Researcher: How does a binder grip both small, greasy helical side chains and a polar loop with exposed backbone? That is the problem posed by this site on the phage gp6-like head-tail connector protein from Neisseriaceae.

The target sequence is MKFITVEELKLWARIDEDGEPDSFFEALIEAASAVVLDHIGKPEHIGWDLKKPATMPKQVKQAVCLAAAALYADRENGNPLTPAVRAILMPLRSLPYA

The starting nanobody, numbered sequentially rather than by an antibody scheme, is QVKLEESGGGLVQAGGSLRLSCAASERIPNPLLMAWFRQAPGAEREFVAVIVVVGDNTYYADSVKGRFTISRDNAKVTVYLQMNNLKREDTAVYFCAVWALIIRGGLASIHTYWGQGTQVTVSS

Predicted starting complex, target first:
């Protein structure tokens, strides 16, 4: 599952044309989307139906962009759940019964 | 310390096949991505293939699509690259990489593990 496009990531993160091919960014976005979703826990508690993209909170795209940028830019010491990502997701996070 | 070790490289004629393996010396927690990169002499390292651990979706560089297949062992951190119909331009050192989520005291960080590489040489 991918919550942003490669185009959105490149624009947001200011990734230049000398970077990796789009297929690599697709994988980064999918990994970042999985991390963000796992951190949220129970999307239904915030009105997010995974089958209905229009129900996705806008903060999810921001969090996925930051997480994917972290996976891209700091391949040895990156953190996809940065303080900024955690702050964006805090109102969306469910209890740890996941 | 966790180390990745590639194996299966060697000399092969054009049109031939090789299977690369990459194994971790000990368990890597929470792997997110497992990938192969390659570097030819005098060139920058380039992406070859990646598998996203959650869902097992695979992605390839255009230059290897249809010829190379990445896979992994569900039970352990082992990643493979099946290389078919090899061409001279596939000659390179192949590196495996694993992105892992390290959780320590409620903090999460990414550590990317890299192997030392294995040489693949495709002759005419």
């Amino acid at each position: 599952m991918k919550f942003i496009t490669v185009e959105e990531l490149k624009l947001w993160a200011r990734i230049d044309e000398d970077g990796e091919p789009d297929s690599f960014f697709e994988a980064l976005i999918e990994a970042a989307s999985a991390v963000v979703l796992d951190h949220i826990g129970k999307p239904e508690h915030i009105g997010w139906d995974l089958k209905k993209p229009a129900t996705m909170p806008k903060q999810v795209k921001q969090a996925v962009c930051l997480a994917a940028a972290a996976l891209y830019a700091d391949r040895e010491n990156g953190n996809p759940l940065t303080p900024a990502v955690r702050a964006i997701l805090m109102p969306l996070r469910s209890l740890p019964y996941a | 310390q966790v180390k990745l070790e590639e194996s299966g490289g060697g000399l092969v004629q054009a049109g031939g096949s090789l299977r690369l393996s990459c194994a971790a010396s000990e368990r890597i927690p929470n792997p997110l991505l497992m990938a192969w990169f390659r570097q030819a002499p005098g060139a920058e390292r380039e992406f070859v293939a990646v598998i996203v651990v959650v869902g097992d979706n695979t992605y390839y560089a255009d230059s290897v699509k249809g010829r190379f297949t990445i896979s992994r062992d569900n039970a352990k951190v082992t990643v493979y690259l099946q290389m078919n119909n090899l061409k001279r331009e596939d000659t390179a050192v192949y590196f495996c990489a694993v992105w892992a989520l390290i959780i320590r005291g409620g903090l999460a960080s990414i550590h990317t593990y890299w192997g030392q590489g294995t040489q693949v040489t495709v002759s005419s």

Modeller: All structures and binding effects here are computed, not measured.

Researcher: The first candidate is Y59P+I110S. Binder Tyr59 hydrogen-bonds to target Lys2 and Glu30, while Ile110 rests against target Leu71, Gly78 and Pro80. Is stronger binding predicted?

Modeller: No, it appears far weaker, with no reliable docking arrangement. Proline cannot supply tyrosine's hydrogen bonds, though either change could be responsible.

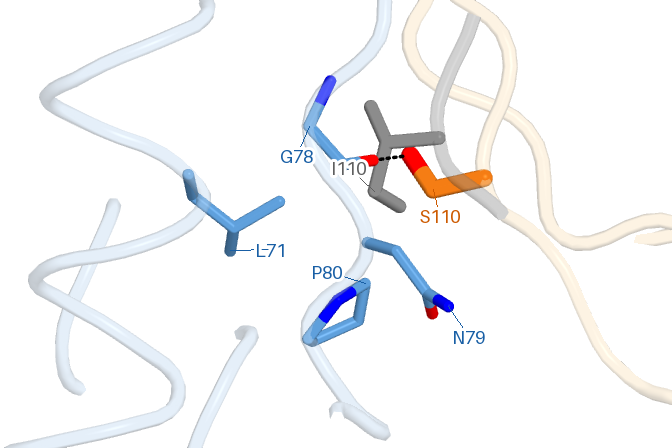
I110S near target Leu71, Gly78, Asn79 and Pro80, with the old side chain gray, the new orange and the target blue. The close-ups each come from a single predicted structure, whose polar contacts are dashed; a bond that most other predictions lack is treated as absent in the text.

Researcher: In L32V+W99E, binder Leu32 starts against target Val35, and Trp99 against Phe24 and Arg75. Tighter or looser than the start?

Modeller: Much looser in the prediction, and its placement is uncertain. Glutamate may sit poorly by the target's backbone oxygens, or valine may fall short.

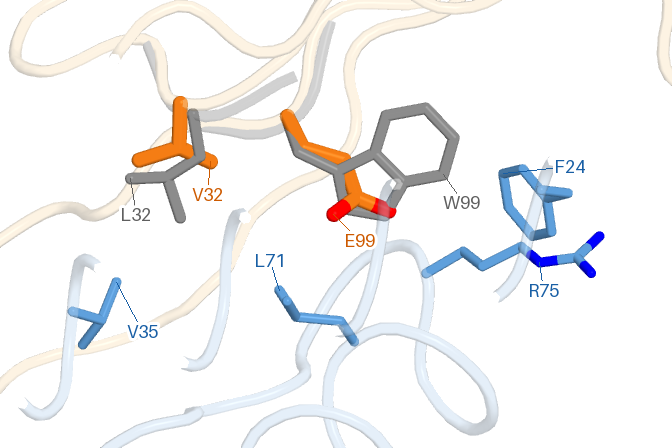
L32V+W99E overlaid on the earlier pose, with target Phe24, Val35, Leu71 and Arg75.

Researcher: Trp99 also bonds to target Leu71's backbone, and binder Ala108 uses its own backbone to bond to Asn79. Is W99R+A108S likely to reinforce the interaction?

Modeller: Yes, likely reinforced, and this becomes the current lead. Arg99 hydrogen-bonds to the backbones of target Leu71, Asp74 and Gly78, and Ser108 adds a bond to Arg86. Arginine's multiple donors plausibly suit those carbonyls, but both changes may contribute.

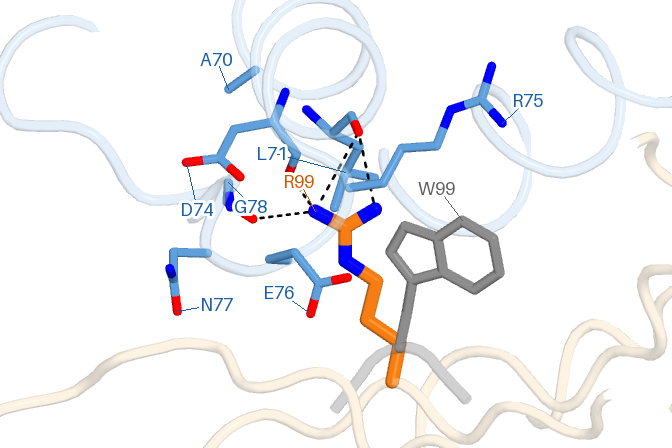
W99R beside target Leu71, Asp74, Arg75 and Gly78.

Researcher: L33Y+R99W replaces those arginine contacts and enlarges binder Leu33, which touches target Ala31. Is this a worse binder than the current lead?

Modeller: Yes, it is predicted to be far worse, with no dependable pose. Tyrosine may crowd the helix, and tryptophan has fewer donors.

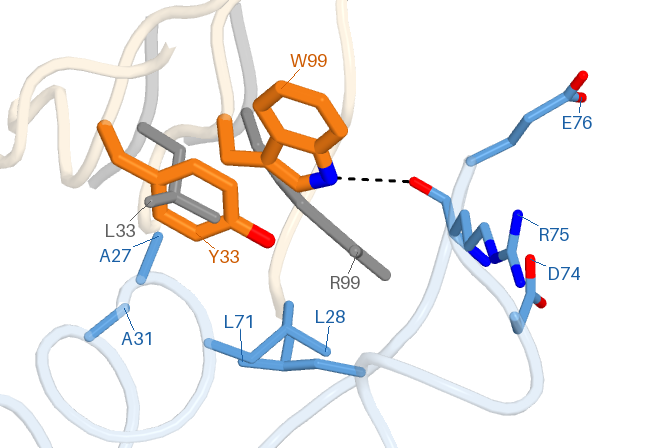
L33Y+R99W near target Ala27, Ala31, Leu71 and Asp74.

Researcher: Binder Ile110 now lies against target Asn77, Gly78 and Asn79. Would I110A bind any differently?

Modeller: Yes, more strongly in the model, so it is carried forward. Ala110 packs only against Asn79, while binder His111 gains a hydrogen bond to target Asn77. Less bulk may let the loops settle together.

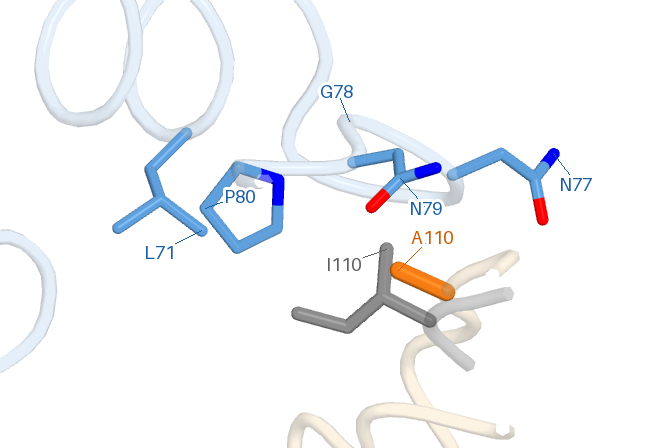
I110A beside target Asn77, Gly78 and Asn79.

Researcher: H111R replaces that histidine bonded to target Asn77. Does it help, hurt or neither?

Modeller: It is predicted to be neutral, so histidine stays. Arg111 only grazes target Glu76 and Asn77, suggesting the histidine's bond is dispensable.

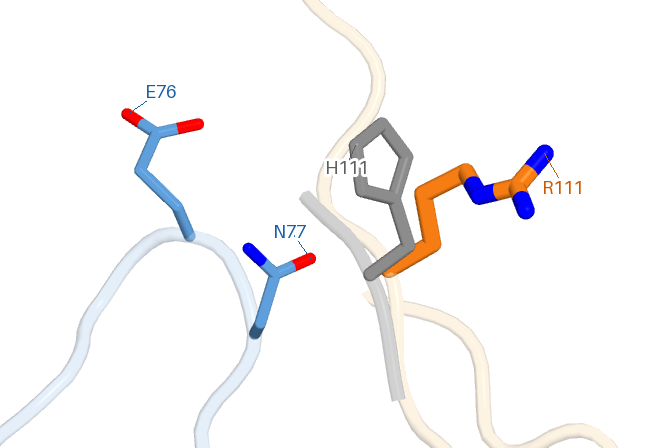
H111R near target Glu76 and Asn77.

Researcher: Binder Val54 contacts target Ala34, and Ser109 brushes Asn79. Is V54A+S109Y predicted to bind more strongly?

Modeller: Yes, it appears stronger and takes the lead. Both new residues make only glancing contact, so the contacts leave the gain unexplained.

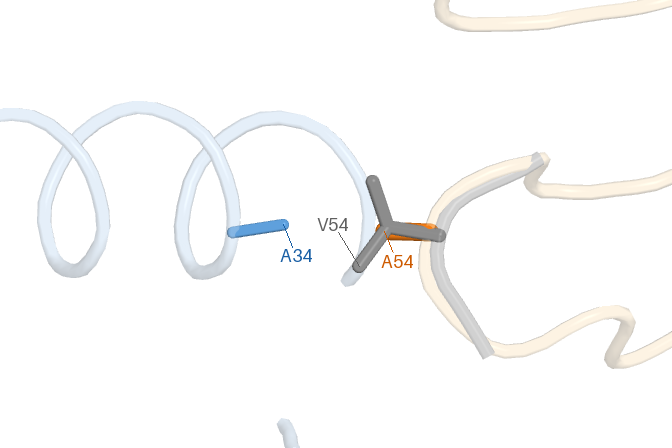
V54A opposite target Ala34.

Researcher: L32E+A110G alters the binder's contacts with target Val35 and Asn79, respectively. Tighter or looser?

Modeller: Far looser, by prediction, with no trustworthy arrangement. A charge beside valine could be costly, as could glycine's flexibility.

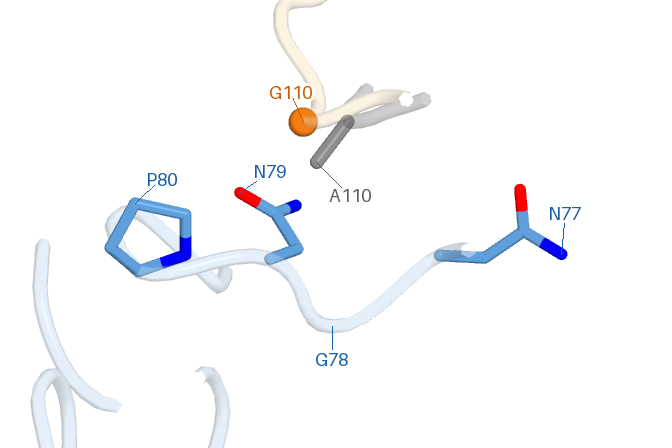
A110G overlaid on the earlier pose, with target Asn77, Gly78, Asn79 and Pro80.

Researcher: Binder Met34 has no steady target contact, and Tyr109 skims target Asn79. Is M34L+Y109W likely to strengthen the interaction?

Modeller: Yes, likely strengthened, making it the current lead. Trp109 packs against target Asn77 and hydrogen-bonds to it, although Arg99 loses its bond to Gly78. The indole is a plausible cause, but Leu34, still out of contact, could help indirectly.

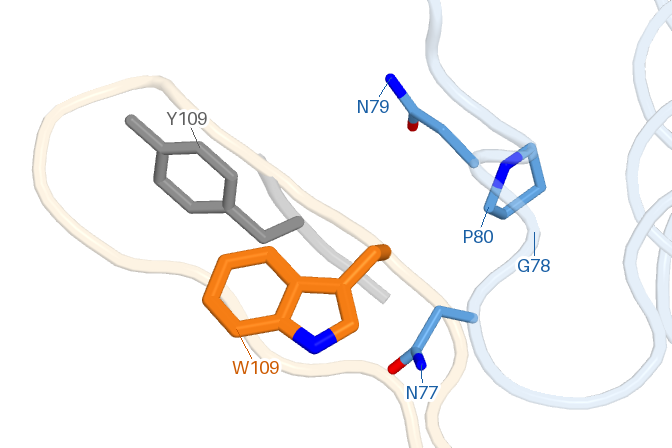
Y109W beside target Asn77, Gly78 and Asn79.

Researcher: Binder Arg99 holds the backbones of target Leu71 and Asp74, and Ser108 bonds to Asn79 and Arg86. Is R99Q+S108T worse?

Modeller: Yes, computed binding is far worse. Gln99 hardly reaches target Leu71 and Arg75, and Thr108 keeps only the Arg86 bond. Glutamine is probably too short, though threonine may share the blame.

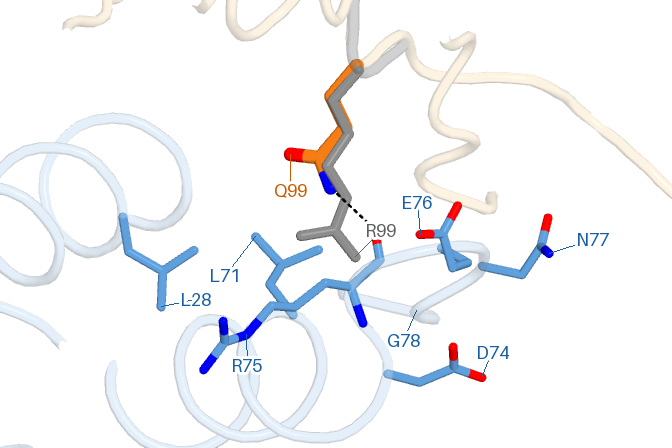
R99Q near target Leu71, Asp74 and Arg75.

Researcher: Y59R+R99W replaces the same arginine, plus binder Tyr59, which covers target Ser23, Glu26 and Ala27. Any difference?

Modeller: Yes, much weaker predicted binding. Arg59 forms salt bridges with target Glu26 and Glu30 but approaches positive Lys2, and binder Asn57 loses Glu30. Trp99 misses the Asp74 bond. The bridges apparently cannot offset these combined costs.

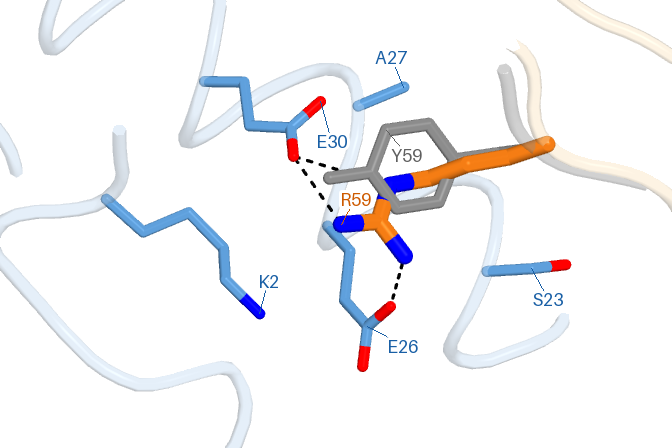
Y59R among target Lys2, Ser23, Glu26, Ala27 and Glu30.

Researcher: How do you rate L32Q+R99W, at the binder's contacts with target Val35 and the Leu71 and Asp74 backbones?

Modeller: It hurts badly in the model. Gln32 scarcely meets Val35, and Trp99 leans on Leu71 without either backbone bond. Both losses may matter.

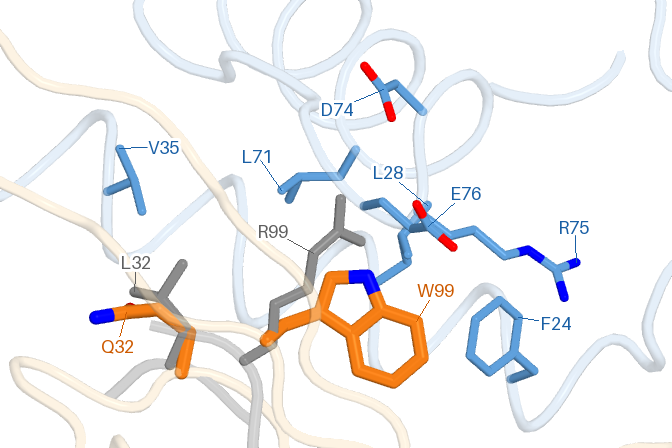
L32Q+R99W with target Val35, Leu71, Asp74 and Arg75.

Researcher: Binder Val52 sits on target Ala27, Glu30 and Ala31, while Thr112 bonds to the backbones of Arg75 and Glu76. Is V52I+T112R predicted to bind more strongly?

Modeller: No, it appears far weaker. Ile52 loses Ala31, and Arg112 keeps the backbone bonds but lies against target Arg75. Poor helix fit or neighbouring positive charges could be responsible.

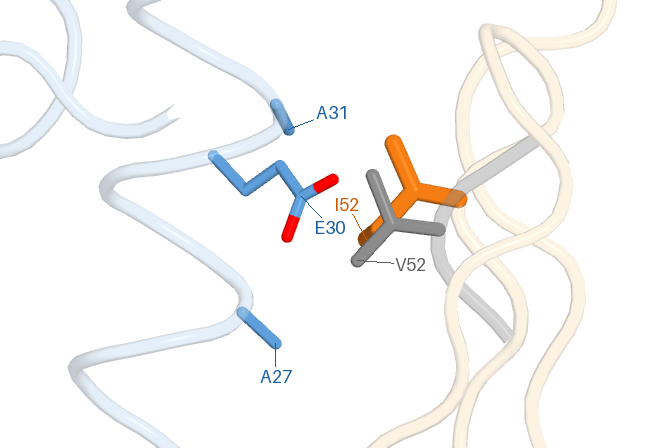
V52I against target Ala27, Glu30 and Ala31.

Researcher: R99Y+W109T swaps the binder residues bonded to target Leu71, Asp74 and Asn77. Tighter or looser?

Modeller: Much looser, as modelled. Tyr99 merely packs against target Arg75, Thr109 grazes Asn79, and binder Ala110 loses its backbone bond with Gly78. The hold on the loop seems to unravel.

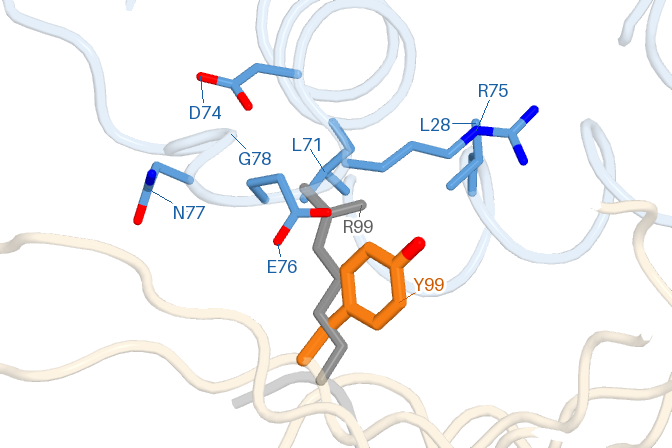
R99Y near target Leu71, Asp74 and Arg75.

Researcher: Y59M removes the binder's ring over the helix and its hydroxyl bonded to target Lys2 and Glu30. Is the interaction likely to be reinforced?

Modeller: No, likely severely undermined, with no convincing pose. This lone change points to tyrosine itself, probably because it combines flat packing with hydrogen bonding, which proline and arginine would not reproduce either.

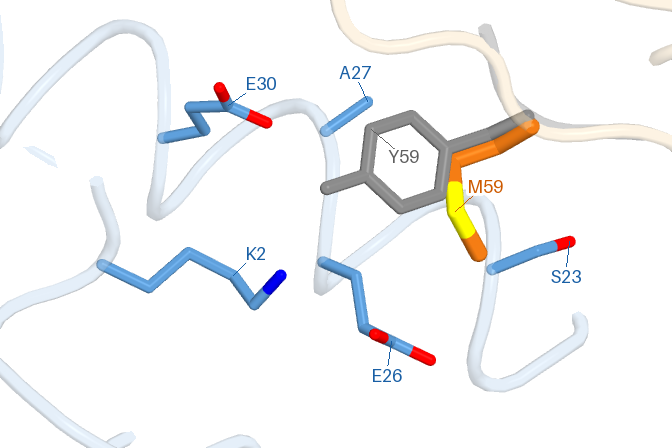
Y59M overlaid on the earlier pose, with target Lys2, Ser23, Glu26, Ala27 and Glu30.

Researcher: S108N replaces the binder serine bonded to target Asn79 and Arg86. Is it worse?

Modeller: No, predicted binding is about the same, and serine stays. Asn108 trades those bonds for contact with target Leu81, and Trp109 loses its Asn77 bond but packs against Asn79. This edge seems adaptable.

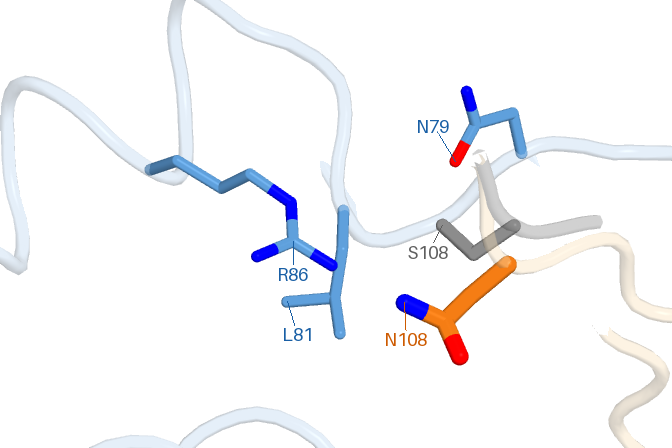
S108N near target Asn79, Leu81 and Arg86.

Researcher: Binder Asn57 bonds to target Glu30, and Arg99 to Leu71 and Asp74. Would N57K+R99W bind differently?

Modeller: Yes, far more weakly in the prediction. Lys57 loses Glu30 and sits near target Lys2, where repulsion is plausible. Trp99 bonds to Arg75's backbone instead, and binder Trp109 loses Asn77.

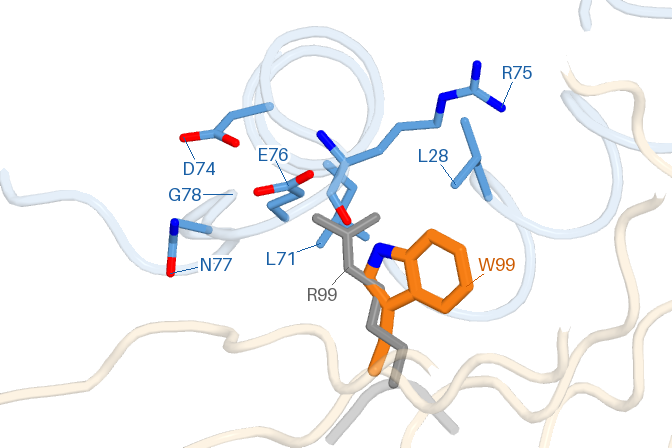
R99W near target Leu71, Asp74, Arg75 and Glu76.

Researcher: Binder Ala110 pairs backbones with target Gly78, and His111 bonds to Asn77. How does A110K+H111K rate?

Modeller: It is predicted to hurt greatly, leaving no credible pose. Since arginine is tolerated at 111, lysine's bulk and charge at 110 are the likelier problem, though this is unproven.

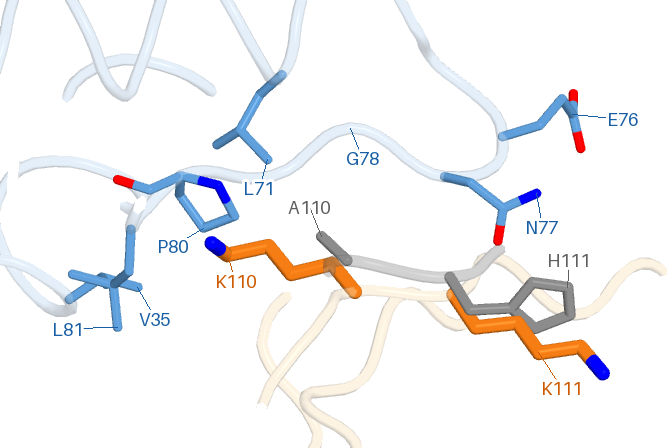
A110K+H111K overlaid on the earlier pose, with target Glu76, Asn77, Gly78 and Pro80.

Researcher: Which design comes out best?

Modeller: The current lead, M34L+V54A+W99R+A108S+S109W+I110A relative to the start. It is predicted to bind far better than the starting nanobody, with a confidently modelled interface.

Its sequence is QVKLEESGGGLVQAGGSLRLSCAASERIPNPLLLAWFRQAPGAEREFVAVIVVAGDNTYYADSVKGRFTISRDNAKVTVYLQMNNLKREDTAVYFCAVRALIIRGGLSWAHTYWGQGTQVTVSS

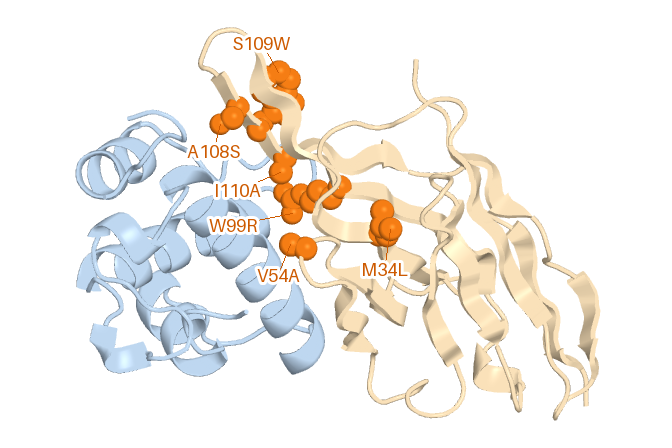
The final complex, with the target pale blue, the binder pale orange and changed side chains as orange spheres.

Researcher: What does this target want from a binder?

Modeller: On the helical face, the predictions favor binder Tyr59 bridging target Lys2 and Glu30, with Asn57 also bonded to Glu30. Nonpolar Leu32, Leu33 and Val52 cover the target's valine and alanines, while Phe37 and Phe47 meet target Phe24.

At the loop, they favor binder Arg99 donating hydrogen bonds to the target's backbone, tryptophan at 109 against target Asn77, and a small alanine at 110. Binder residues 110 and 112 pair with the loop's backbone, while positions 108 and 111 accept some polar substitutions.

Avoid replacing Tyr59. Trading Arg99 for aromatics or glutamine, making position 32 polar, and putting positive charge near target Lys2 also look unfavorable, although that evidence comes entirely from paired changes.